The target is a PqqD family protein from Roseobacteraceae: MARLLRQNEWLDVRQLEGQIFLIDEEGGRIHHLNETASALWRLLDTPATRKEVVAEFRFLFPEEDPVRLKSAIKGLLRDLVETGILKKSERQPPD

The starting nanobody, numbered sequentially along its chain: QVQLVESGGGSAQPGGSLRLSCAVSGSSFRNYAMGWFRQAPGKQRELVARITSPSGSTNYADSVKGRFTISRDNGWNTVYLQSNSLKPEDSAVYYCNVLAFDPERRSLDEYWGQGTQVTVSS

Predicted structure:
């Protein structure tokens, strides 16, 4: 079953002169999103599976090599999930 | 250095029209999507319209369908937003946006213009 990717709703979003800052008050962290991360964050205003995100990018960049595009998007999404900027479908919370 | 310069904003009466332009310079991107977003005071920025390269496929927010038309020139240096049947709720700062894939850097790059004000009197 494909899992949904979504913006982490626990982060407070601030935009300053076109730059996105995500504030994790509970964790005491601020994420300053680079241009790539900002673009992916914005595209996930509506939750989507990884496959759906790749399909959206293939629509947006139809002349790009599809193997390279898929590999790049999968890696970028993985990195954003690992940093806590995005999250996967809801799981039972840790104890 | 990529630059996006919007023009064509201003004041209009309800039912009027404005044509927004965004000139893109400083780039030779082969694959990119262009679009318009808008943001009214106290509201979230929202997508208005997008046009893809090279297919020219378009996508519109429901609130502007049938009233706004996005288009581009043949050289892909300029994107336009023809905004017809304007309403007071269309008042906002309109931002040009380019989303590009850079295969050499394995990155997605996003560019914004400085914004142009559209004001529709009530």
């Amino acid at each position: 079953m494909a899992r949904l990717l979504r913006q982490n709703e626990w982060l407070d979003v601030r935009q300053l002169e076109g730059q996105i800052f995500l504030i994790d008050e509970e964790g005491g962290r601020i994420h300053h999103l680079n241009e790539t991360a900002s673009a992916l964050w914005r595209l996930l205003d509506t939750p989507a599976t990884r496959k759906e995100v790749v399909a959206e990018f293939r629509f947006l960049f139809p002349e790009e090599d599809p193997v390279r595009l898929k590999s790049a998007i999968k890696g970028l999404l993985r990195d954003l999930v690992e940093t806590g900027i995005l999250k996967k479908s809801e799981r039972q919370p840790p104890d | 250095q990529v630059q996006l310069v919007e023009s064509g904003g201003g004041s209009a009466q309800p039912g009027g029209s404005l044509r927004l332009s965004c000139a893109v310079s400083g780039s030779s991107f082969r694959n990119y999507a262009m679009g318009w977003f808008r943001q009214a005071p106290g509201k979230q920025r929202e997508l208005v319209a997008r046009i893809t390269s090279p297919s020219g496929s378009t996508n519109y927010a429901d609130s502007v369908k049938g009233r706004f038309t996005i288009s581009r020139d043949n050289g892909w240096n300029t994107v336009y937003l023809q905004s017809n049947s304007l309403k007071p709720e269309d008042s906002a700062v309109y931002y040009c946006n380019v989303l590009a894939f850079d295969p050499e850097r394995r990155s997605l790059d996003e560019y914004w213009g400085q914004g142009t004000q559209v004001t529709v009197s009530s």

All structures here were modeled, so every effect on binding is a prediction rather than a measurement.

## Design 1

F101Y/E110P ranked worse than the start. In the binder's CDR3, F101 had rested against target F61, L69 and A72, while E110 formed a salt bridge with target R42. The variant could not be placed reliably. A hydroxyl among nonpolar residues or the lost charge could have been responsible.

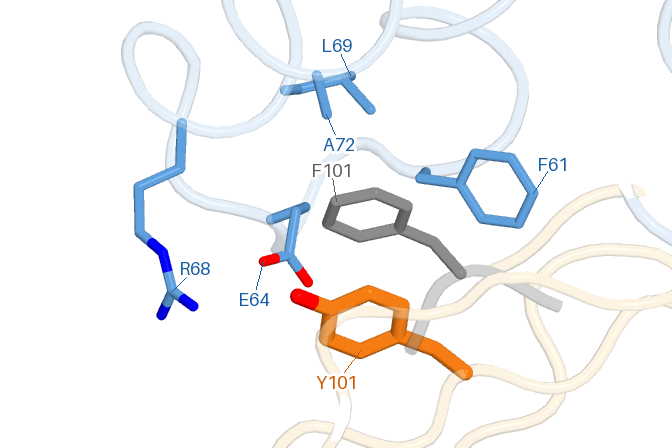
F101Y overlaid on the earlier pose near target F61, L69 and A72, with the old side chain gray, the new one orange and target residues blue. Only one of the repeated predictions is pictured each time, with dashes for its possible hydrogen bonds; the text counts only contacts that most of the models share.

## Design 2

R106P in CDR3 made predicted binding much stronger, giving a new working design. Arginine had only grazed target L76, whereas proline sat against both A72 and L76. A compact nonpolar ring probably suited this helix surface better, and may have stiffened the loop.

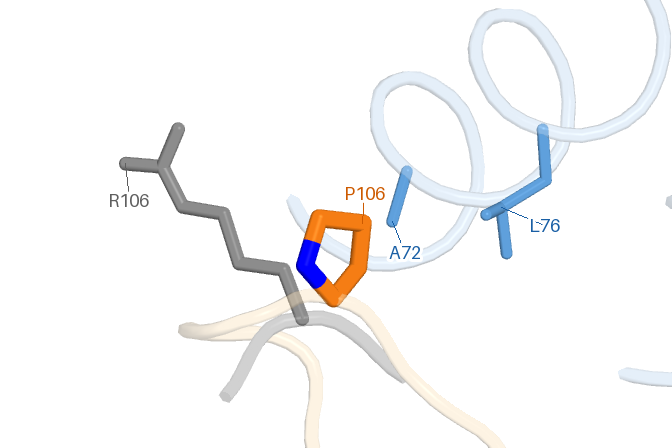
R106P beside target A72 and L76.

## Design 3

Y32F/P103L ranked worse and was dropped. Binder position 32 in CDR1 still just brushed target F61, and position 103 in CDR3 still touched target E64 and R68. These unchanged contacts did not explain the decline.

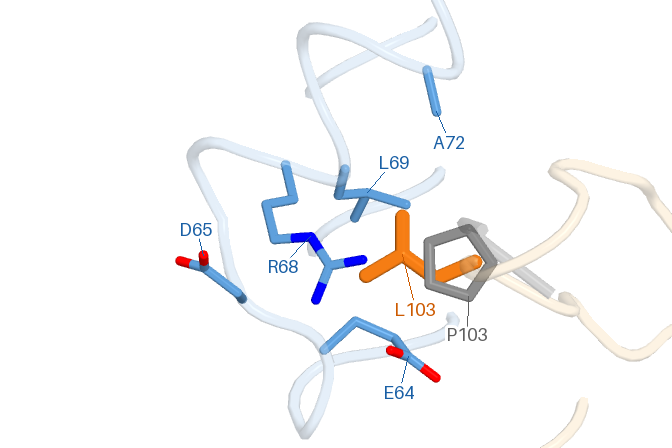
P103L near target E64 and R68.

## Design 4

With T52L/D109R, predicted binding was far weaker, and no dependable pose emerged. Binder T52 in CDR2 had contacted target F59 and L60, where leucine may have been too bulky. Arginine at CDR3 position 109 should have relieved repulsion from target E35, so charge alone offered no explanation.

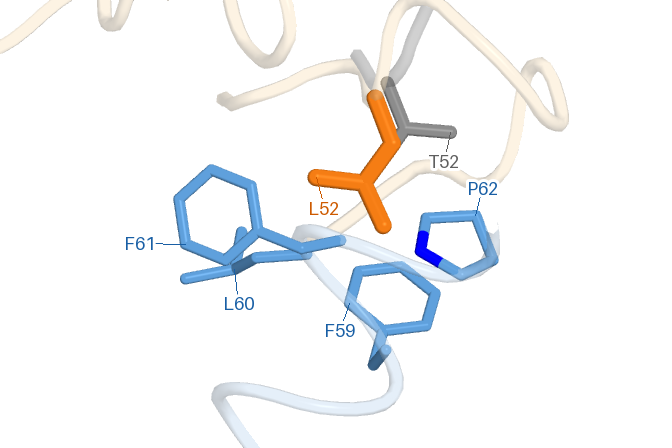
T52L overlaid on the earlier pose near target F59 and L60.

## Design 5

F101L/E110D ranked far worse, leaving the binding mode uncertain. Both edits shortened a contacting side chain. Leucine may have underfilled the space between target F61, E64, L69 and A72, or aspartate may have fallen short of target R42.

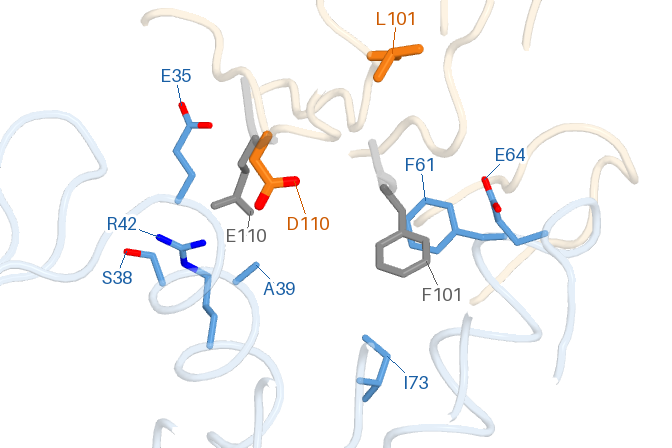
F101L/E110D overlaid on the earlier pose near target F61, E64 and R42.

## Design 6

L99V/S107T, both in CDR3, greatly weakened predicted binding and gave no trustworthy pose. Binder L99 had leaned on target F61, while S107 hardly met target T36. Valine may have lacked the reach, though the added branching at 107 could also have disturbed the loop.

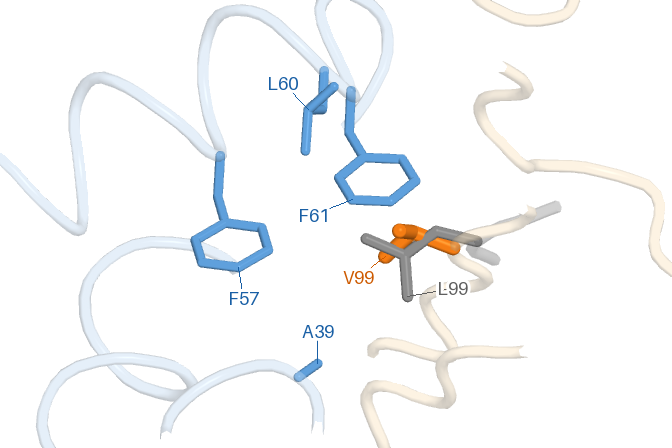
L99V near target F57, L60 and F61.

## Design 7

L108I/D109N ranked better and became the working design. Binder I108 kept leucine's contacts with target T36, L40 and F57, adding A39 and a hydrogen bond between its backbone and that of T36. N109 replaced a repulsion from target E35 with a hydrogen bond. Either edit could have helped.

Elsewhere, binder F101 gained target F57 but lost E64, and framework W112 left target R42.

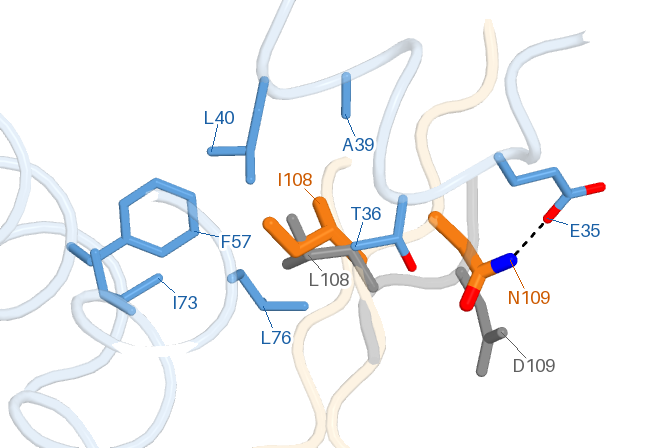
L108I/D109N beside target E35, T36, A39, L40 and F57.

## Design 8

Predicted binding was stronger with T52G/P103A, which was carried forward. Both smaller residues gave up contacts: G52 lost target P62 and only skimmed L60, while A103 kept target R68 but lost E64.

However, binder A33 now reached target F61, L99 reached target F57, and S53 formed a backbone-to-backbone hydrogen bond with target L60. Removing bulk may have let the neighbors settle closer.

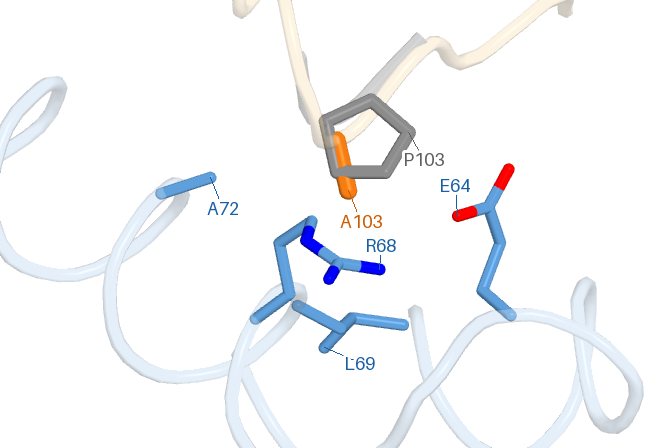
P103A near target E64 and R68.

## Design 9

N109D/E110G ranked far worse than the working design, with no reliable placement. It restored a negative charge near target E35 and removed the side chain paired with target R42. Earlier designs had docked with D109, making the lost salt bridge the likelier cause, though this was not isolated.

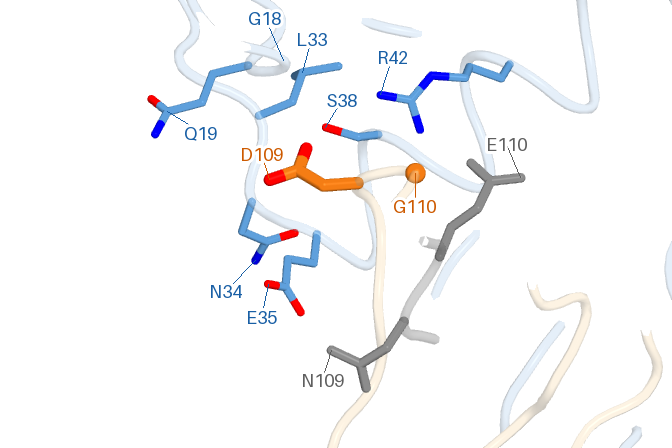
N109D/E110G overlaid on the earlier pose near target E35 and R42.

## Design 10

For S53W/F101M, predicted binding was much weaker and the pose unresolved. Binder S53 in CDR2 had lain against target L60 and F61, perhaps leaving no room for tryptophan. Flexible methionine also replaced an aromatic ring that by now touched target F57, F61, E64, L69 and I73.

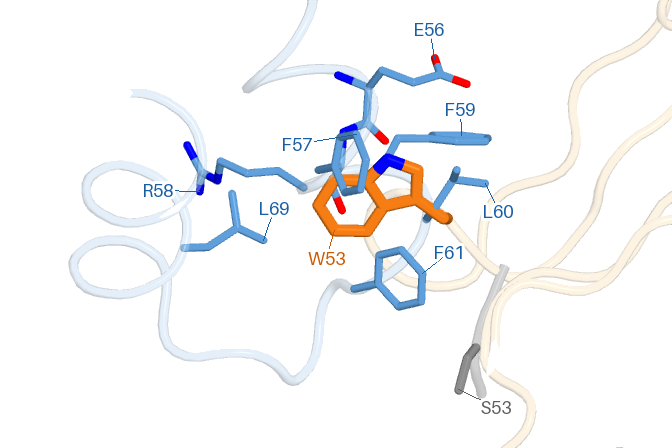
S53W overlaid on the earlier pose near target L60 and F61.

## Design 11

A33L/P54R ranked far worse and yielded no convincing complex. Binder A33 in CDR1 had fitted against target L60 and F61, where leucine may have crowded the interface. P54 in CDR2 had touched target E63. Arginine offered a complementary charge there, but sacrificed proline's hold on the loop shape.

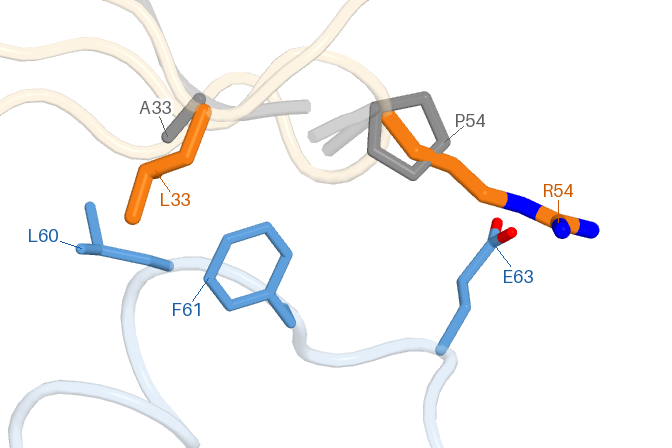
A33L/P54R overlaid on the earlier pose near target L60, F61 and E63.

## Design 12

E104D/N109R left predicted binding about the same and was not kept. In CDR3, D104 preserved the salt bridge to target R68 but lost the packing against it. R109 traded the hydrogen bond with target E35 for packing and a salt bridge. The effects may have canceled, or both been small.

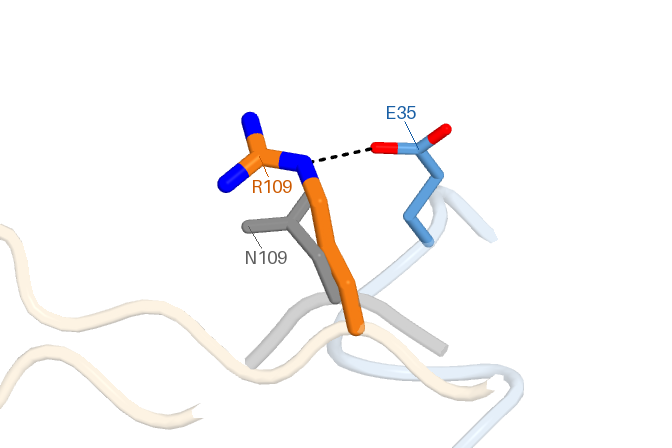
N109R beside target E35.

## Design 13

R50K/E104T ranked better and took over as the working design. In CDR2, arginine had contacted target L60. Lysine kept that contact, added target F59 and formed a salt bridge with target E56, perhaps because its slimmer tip fitted better. T104 still rested on target R68 without a salt bridge, suggesting that this charge pair was dispensable.

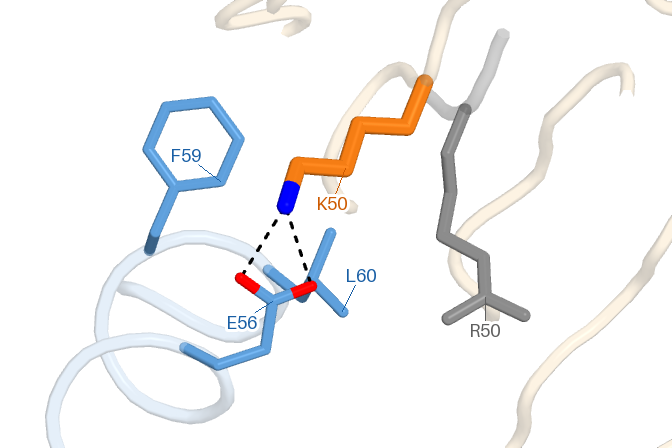
R50K beside target E56, F59 and L60.

## Design 14

T58V/I108P made predicted binding far weaker, with no credible pose. Binder T58 in CDR2 had been marginal to target F59, but I108 had met target T36, A39, L40 and F57. Proline lacks a backbone NH and has less reach, so it probably disrupted both that packing and the hydrogen bonding to T36.

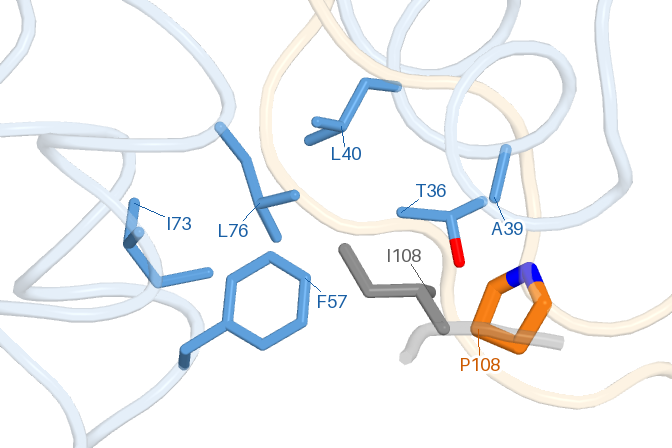
I108P overlaid on the earlier pose near target T36, A39, L40 and F57.

## Design 15

T104R/E110G ranked far worse, and its placement was uncertain. It put a positive charge beside target R68 and again removed the salt bridge to target R42. Every replacement of binder E110 had accompanied a decline, although always alongside another edit.

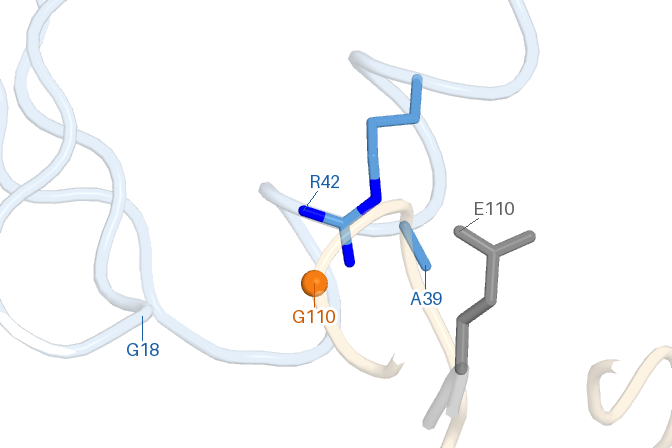
E110G overlaid on the earlier pose near target A39 and R42.

## Design 16

F101N alone left predicted binding much weaker, without a dependable pose. A small polar amide probably could not stand in for the ring among target F57, F61, L69 and I73. This fitted the declines in the paired designs carrying tyrosine, leucine or methionine here.

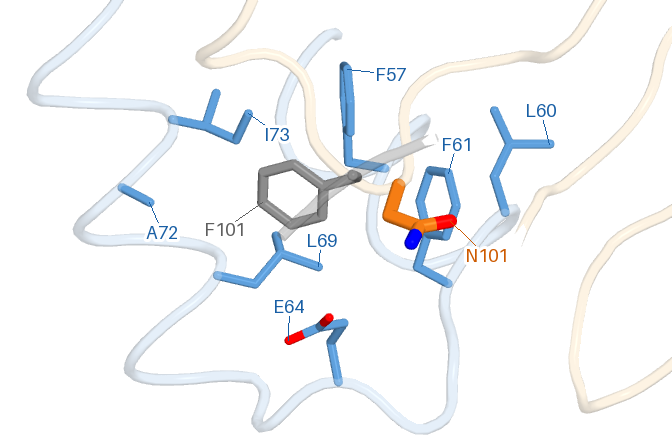
F101N overlaid on the earlier pose near target F57, F61, L69 and I73.

## Design 17

S53W on its own ranked far worse. Serine had touched target F61 and hydrogen-bonded through its backbone to target L60, whereas tryptophan made no consistent contact with the target. Its bulk likely prevented that close approach, and this edit could have sufficed to explain design 10.

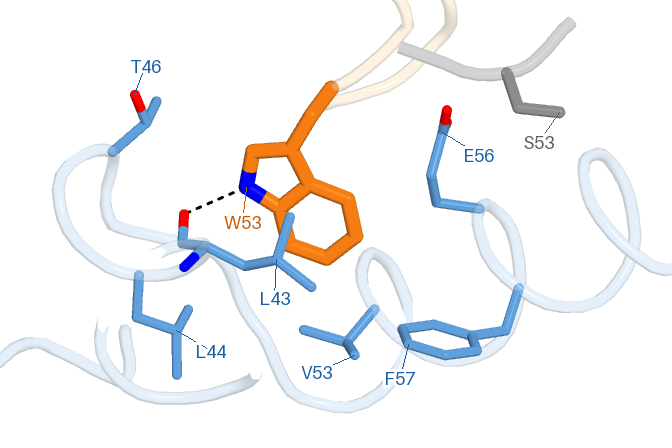
S53W with the old binder overlaid on the new pose, near target L43, L44, E56 and F57.

## What the target wants

Design 13 was the best overall, carrying R50K/T52G/P103A/E104T/R106P/L108I/D109N. It ranked far better than the start and had a confidently modeled interface.

Its sequence: QVQLVESGGGSAQPGGSLRLSCAVSGSSFRNYAMGWFRQAPGKQRELVAKIGSPSGSTNYADSVKGRFTISRDNGWNTVYLQSNSLKPEDSAVYYCNVLAFDATRPSINEYWGQGTQVTVSS

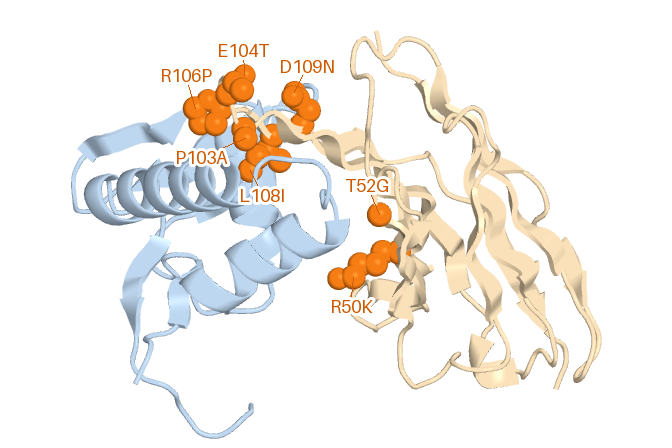
The final complex, with the target pale blue, the binder pale orange and side chains that differ from the start as orange spheres.

The predictions favored a nonpolar center supplied by the binder's CDR3: F101 among target F57, F61, L69 and I73, L99 against target F57 and F61, and P106 on target A72 and L76. Binder position 108 suited isoleucine or leucine, with its backbone free to hydrogen-bond to target T36. Small residues at binder 33, 52 and 53 appeared to allow a close approach to target L60 and F61.

Around that center, the models favored binder E110 opposite target R42, K50 opposite target E56, and asparagine or arginine at 109 opposite target E35. Binder A103 and T104 sufficed beside target R68.

The predictions argued most directly against tryptophan at binder 53 and a small polar residue at 101. Paired edits also cautioned against other replacements of F101, bulk at 33 or 52, shortening L99, proline at 108 and giving up E110.